User: How can a small helical binder grip a surface where greasy side chains sit among charged groups, hydroxyls and exposed backbone? The site is a helix and neighbouring loops on the 16S rRNA (guanine966-N2)-methyltransferase from Fibrobacterota.

Target: MPIRVTGGALRGRQVQSPPTMKTRPTGSRTREALFNILQGVENFRVLDLFAGSGIMGIEALSRGAANVTAVENAHSQARLIYMAYKSLDLTNKLTLLEKNALTLEKESLCADEGFDLIYADPPFKDMEYPDLRKYIGWLNPGGVAVFEAPSRSIPAWAKADEAEGKTDIRKYGESSLVIYRAPSAQF

Starting minibinder: QEEELSEEEKRAFLQFFYNAFMLAYKHGGLEEARAFAEAYYAESNEEIRELVVLQYDYAVRLVEQ

Structure prediction before any mutation:
Amino acid sequence: MPIRVTGGALRGRQVQSPPTMKTRPTGSRTREALFNILQGVENFRVLDLFAGSGIMGIEALSRGAANVTAVENAHSQARLIYMAYKSLDLTNKLTLLEKNALTLEKESLCADEGFDLIYADPPFKDMEYPDLRKYIGWLNPGGVAVFEAPSRSIPAWAKADEAEGKTDIRKYGESSLVIYRAPSAQF
Amino acid sequence: QEEELSEEEKRAFLQFFYNAFMLAYKHGGLEEARAFAEAYYAESNEEIRELVVLQYDYAVRLVEQ
């Protein structure tokens, strides 16, 4: 079923995604909640670590983000992402990396700059939910990392960090957002 | 036995694949649509592969009329 952009200049535009074999996800509500939490993404450098359909990067660009680095390991899915961006005239704002996010290193991105938004929704059915905390160090000052996890199986490292006040975890039905915020710039 | 796709799930997949094929065809003709289909086929289990072949054959016939 196609996925619809929920806000911004491209609201209502469609992105193709393979249908799931399970109950329909509630992703549009969670996506809207994420952007409400961020209170705007104007001129953000965005990293989409498990891009899938590419919808999260496209949502960010629709809402004023500067660019997206999309990471997707599957070749066929990477082709879909590229075609989605091309059909929306967004390829000049896309860096598409056909790589395994879990083994990705910052220097392979060729930039000295970090990211203002790092988003991850790993395919938890095929593996245990990975420890994503290395990416927090890739944030620009004031940047935000958002990791989507199943509400019933939030990883222990996230719960421990929440107990220490290092992260905020917000539940949206079957999915939860694990939110890390980088300290603002110090002068 | 492994779980099989329902008829509704098969129909949804065929619609998705058709739309993706046509998008690829629009961007780079049959060459691009074939490249997409081959990549998808290689990355799929046996049940999905059967649906890919079925829909690919249908879509090729449609665009070659």

Model: It has to cover the nonpolar patches while offering partners to the polar groups it takes out of water. Here the binder's first helix lies across the target's Q16 to P19 loop and reaches L80 and M83, while its second helix meets the target's H75, S76 and R79. All structures and binding changes discussed here come from computer prediction, not laboratory measurement. Each design is compared with the parent, meaning the best design up to that point.

User: Binder L5, in a loop, touches target M21, and L23 on the first helix rests against target M83. What does L5R+L23V do?

Model: This design is predicted to bind worse. R5 makes no lasting contact, while V23 still meets M83. Binder H27 gains a backbone hydrogen bond with target K86, and binder F36 reaches M83. Losing the nonpolar contact with M21 may outweigh those gains, but the two substitutions cannot be judged separately.

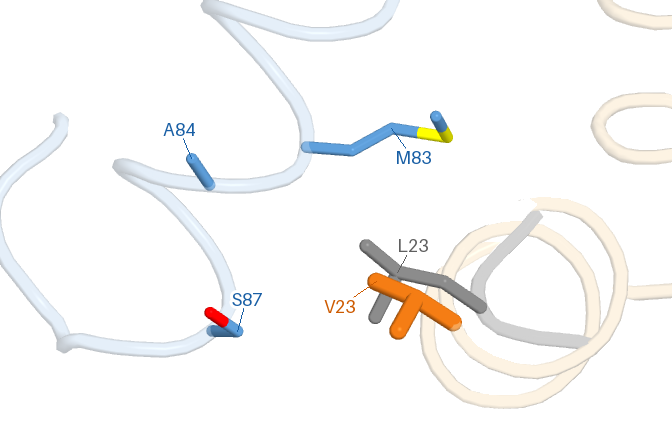
L23V beside target M83, A84 and S87, with the old side chain gray, the new one orange and target residues blue. Each close-up shows one of several predicted models, with close polar atoms joined by dashes; some don't hold up in repeat predictions, and the text doesn't count them.

User: E32, on the binder's second helix, forms a salt bridge with target R79. What about E32P?

Model: Predicted affinity decreases, and the binder cannot be placed reliably. Proline removes the negative charge and lacks the backbone NH used in helical hydrogen bonds, so either loss could contribute.

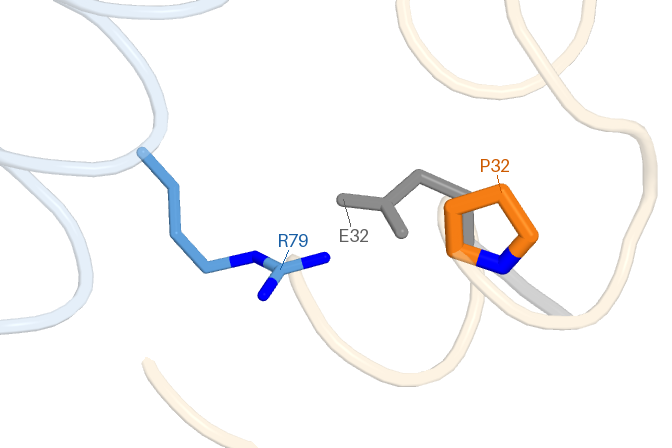
E32P with target R79.

User: Binder F16, on the first helix, spans target Q16 to P19 and L80. E43, on the second, touches target A74 and H75 and hydrogen-bonds to the backbone of H75 and S76 and to the S76 side chain. How does F16M+E43H fare?

Model: Computed binding goes down sharply, leaving no trustworthy arrangement of the complex. Methionine lacks phenylalanine's broad flat face, and histidine is a poor copy of a carboxylate that can accept several hydrogen bonds. Either substitution, or both, could be responsible.

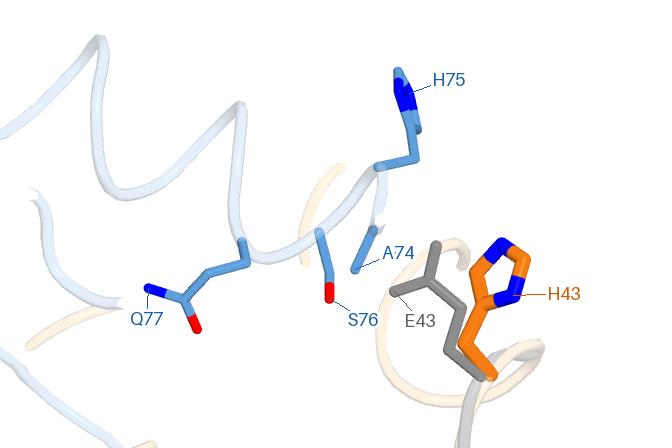
E43H laid onto the parent's pose, near target A74, H75, S76 and Q77.

User: Back at the binder's salt bridge to target R79, what happens with E32N?

Model: The substitution is predicted to be harmful. N32 still hydrogen-bonds to R79, but the charge pairing is gone, and binder Y40 loses touch with target P18. Since asparagine and proline both fall short, the negative charge probably matters, though both are also poorer helix formers than glutamate.

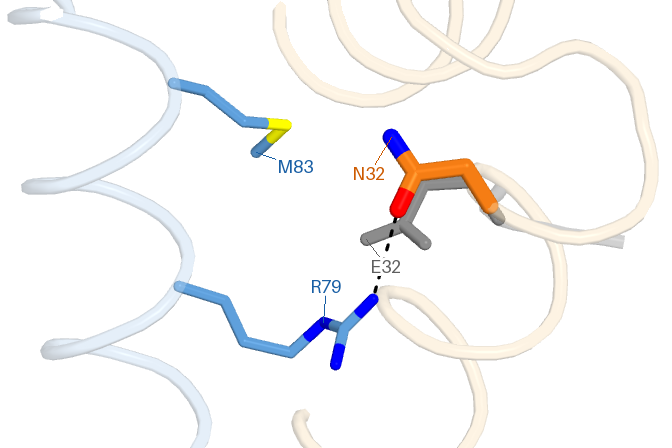
E32N with target R79 and M83.

User: Y40, on the binder's second helix, lies against target P18 and S76. How does Y40S compare?

Model: It is predicted to bind worse, and its position on the target is uncertain. Serine retains a hydroxyl but is probably too short to fill the space the ring occupies.

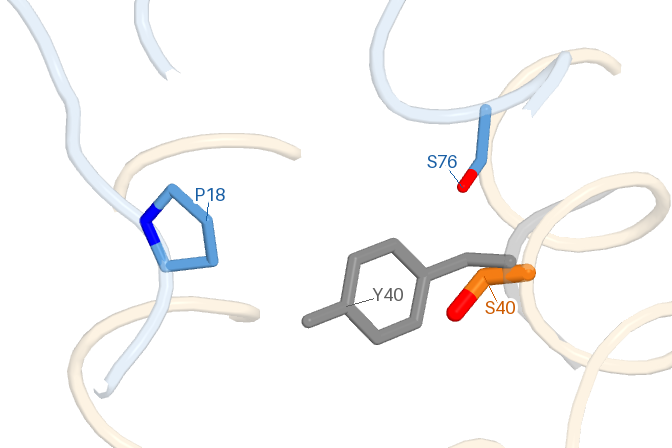
Y40S with target P18 and S76.

User: Its neighbour A39 sits against target H75 and S76. What follows from A39F?

Model: That is predicted to be severely damaging, and no dependable binding geometry emerges. A methyl group fits where helices approach closely, whereas a phenyl ring would plausibly hold them apart.

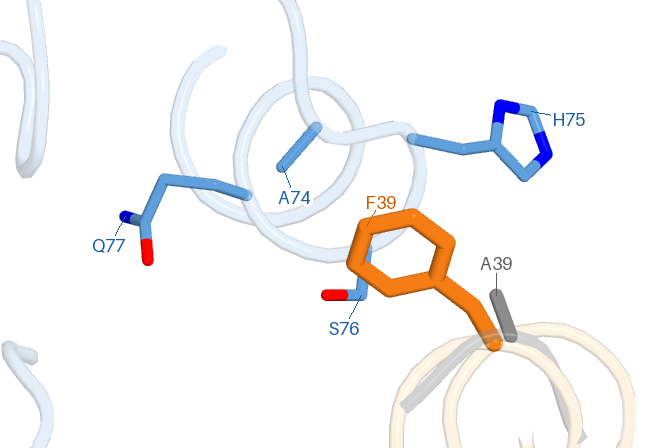
A39F overlaid on the parent's pose, with target A74, H75, S76 and Q77.

User: What about L5I+N19S? Binder L5 contacts target M21, and N19 on the first helix contacts target Q16.

Model: Computed binding goes down. S19 still meets Q16, but I5 has no stable partner. Binder A39 also loses target H75, and Y40 loses target P18. The binder may sit a little differently, though neither substitution can be singled out.

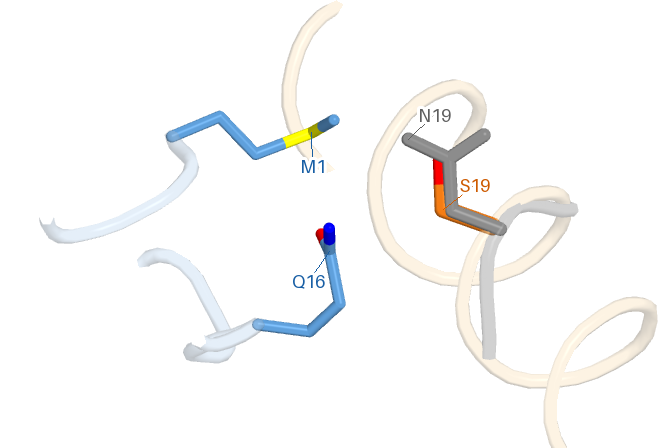
N19S with target M1 and Q16.

User: And if binder Y40, against target P18 and S76, takes a different ring in Y40H?

Model: Predicted affinity decreases steeply, with no reliable placement. Together with serine, this suggests that the position prefers a large, fairly nonpolar ring. The contacts do not explain why histidine fares worse than serine.

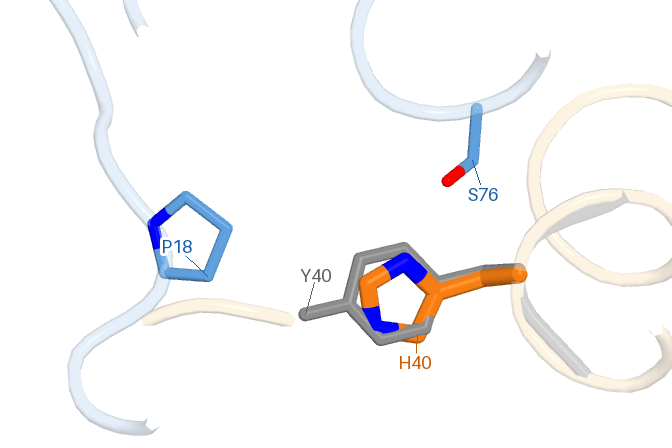
Y40H with target P18 and S76.

User: A24, on the binder's first helix, touches target M83. What does A24F do?

Model: It is predicted to bind better, and this design replaces the start as the parent. F24 keeps M83 and extends to target R79 and L80, probably covering a nonpolar patch that alanine cannot reach, including arginine's hydrocarbon stem. Binder A35 gains a backbone hydrogen bond with R79. Meanwhile A39 loses target H75 and Y40 loses target P18, so those particular contacts appear dispensable.

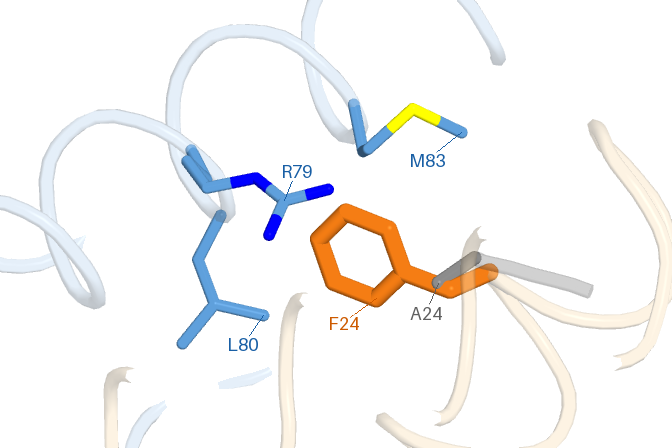
A24F with target R79, L80 and M83.

User: Given that backbone bond between second-helix A35 and target R79, how does A35F do?

Model: Computed binding is about level, so the parent stays. F35 only grazes R79, while binder H27 stops packing against target K86 and F36 against target S76. The ring seems to find room without adding a useful contact.

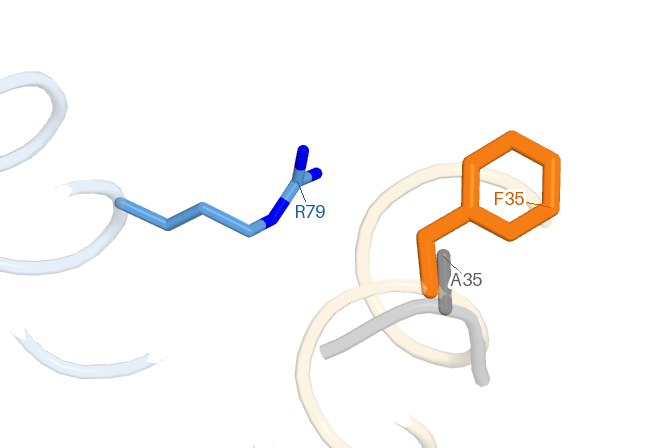
A35F with target R79.

User: In the parent, E9 on the binder's first helix leans on target M21. What about reversing its charge with E9R?

Model: The reversal is predicted to be tolerated, with no gain, and is not kept. R9 just brushes target T20, and the bond between binder A35 and target R79 disappears. Charge seems to matter little at this edge of the interface.

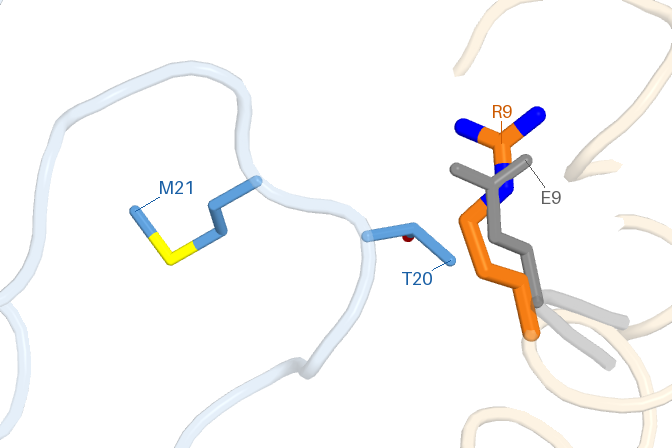
E9R with target T20 and M21.

User: Binder A20, on the first helix, lightly touches target L80, and A39 now rests on target S76. What comes of A20L+A39L?

Model: The pair is predicted to bind far worse, and how it would dock is unclear. Crowding at position 39 would agree with A39F, but leucine at position 20 could also disturb the fit.

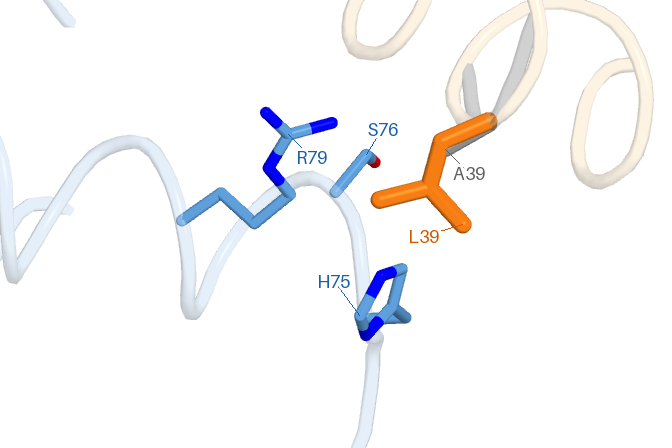
A39L laid onto the parent's pose, beside target H75, S76 and R79.

User: What if binder E9, next to target M21, becomes neutral through E9Q?

Model: Predicted affinity is essentially unchanged, and the parent keeps E9. Q9 makes only a glancing contact with target P19. Negative, positive and neutral side chains perform alike here, suggesting that this position contributes little.

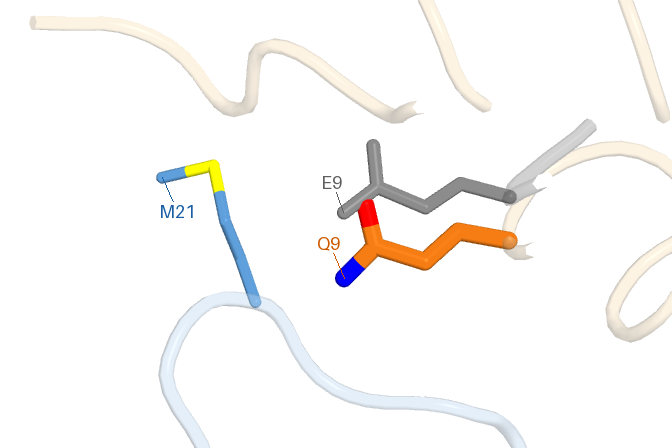
E9Q with target M21.

User: F36, on the binder's second helix, contacts target S76 and L80 in the parent. How does F36Y turn out?

Model: It is predicted to be advantageous and joins A24F in the parent. Y36 keeps S76 but no longer packs against L80. Binder H27 gains contact with target S87 and a backbone hydrogen bond with K86, while A35 loses its bond with target R79. The new hydroxyl shows no hydrogen bond to the target, so the benefit may come from a small shift in how the binder sits.

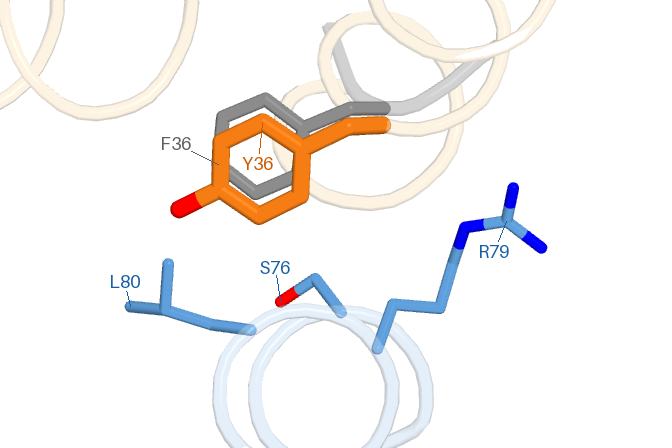
F36Y with target S76, R79 and L80.

User: Binder H27, on the first helix, now touches target M83, K86 and S87, while V52 on the third helix has no consistent target contact. What about H27Y+V52I?

Model: Computed binding goes up, and both substitutions pass into the parent. Y27 has the same partners as histidine, including the backbone bond with K86, and I52 still has none on the target. Tyrosine may cover that patch more fully, or isoleucine may improve the binder's own packing. The contacts do not settle which.

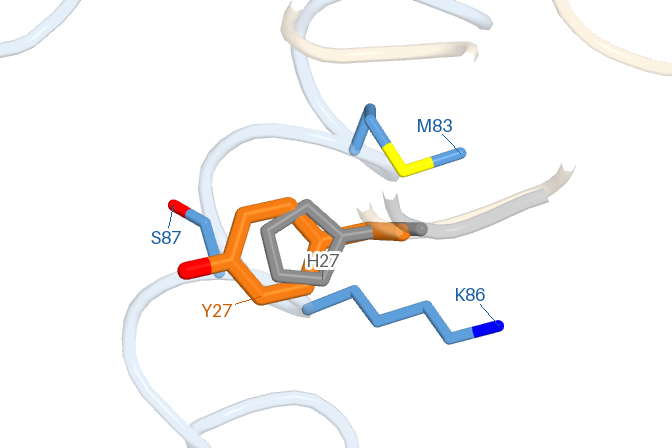
H27Y with target M83, K86 and S87.

User: Binder N19 only skims target Q16 in this parent. What does N19D change?

Model: It is predicted to be harmless but brings no advantage, so N19 stays. D19 touches Q16 just as lightly, and its charge probably remains exposed to water.

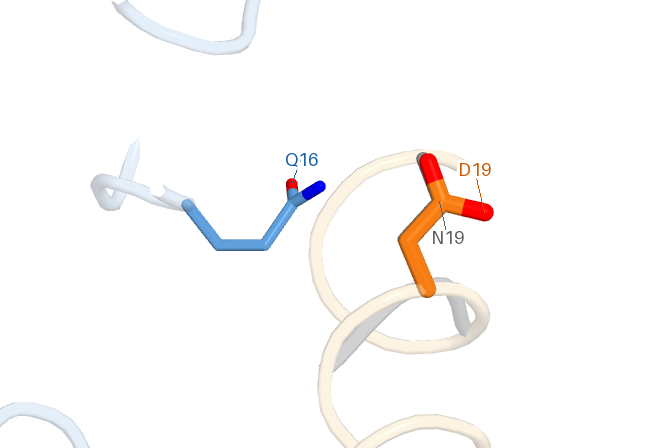
N19D with target Q16.

User: I48, on the binder's third helix, makes no persistent contact with the target. And I48V?

Model: Computed binding holds about steady, and the parent is retained. V48 does not engage the target either, so trimming a carbon here probably leaves the binding face intact.

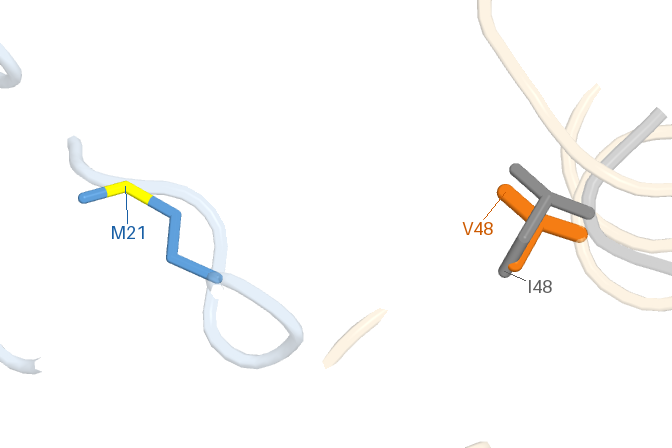
I48V with target M21.

User: Which design is best overall?

Model: The one carrying A24F+H27Y+F36Y+V52I. It is predicted to bind far better than the start, with a confidently modelled interface.

Final sequence: QEEELSEEEKRAFLQFFYNAFMLFYKYGGLEEARAYAEAYYAESNEEIRELIVLQYDYAVRLVEQ

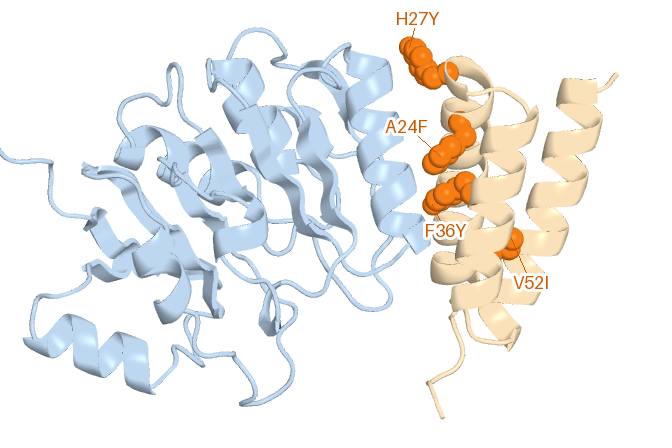
The whole final complex, with the target pale blue, the binder pale orange and side chains that differ from the start as orange spheres.

User: What does this target want from a binder?

Model: The predictions favor a first helix with broad aromatic surfaces: F16 across the target's Q16 to P19 loop and L80, F24 over target R79, L80 and M83, and Y27 against target M83, K86 and S87. Of these, only F24 is supported by a single substitution. Binder A12 and F13 add nonpolar contact with target P19, as L5 does with M21 and L23 with M83.

On the second helix, they favor a negative charge at position 32 for target R79, tyrosines at 36 and 40 beside target S76, and a small alanine at 39. Binder E43 supplies hydrogen bonds to target H75 and S76, although its contribution is not separated from that of F16.

Binder positions 9, 19, 35 and 48 accept the single substitutions tried with little predicted effect. The predictions argue against removing the charge at 32, putting a smaller polar residue at 40, or adding bulk at 39. They favor extra size where it reaches uncovered nonpolar surface, as at 24, and a small side chain where the helices already meet closely.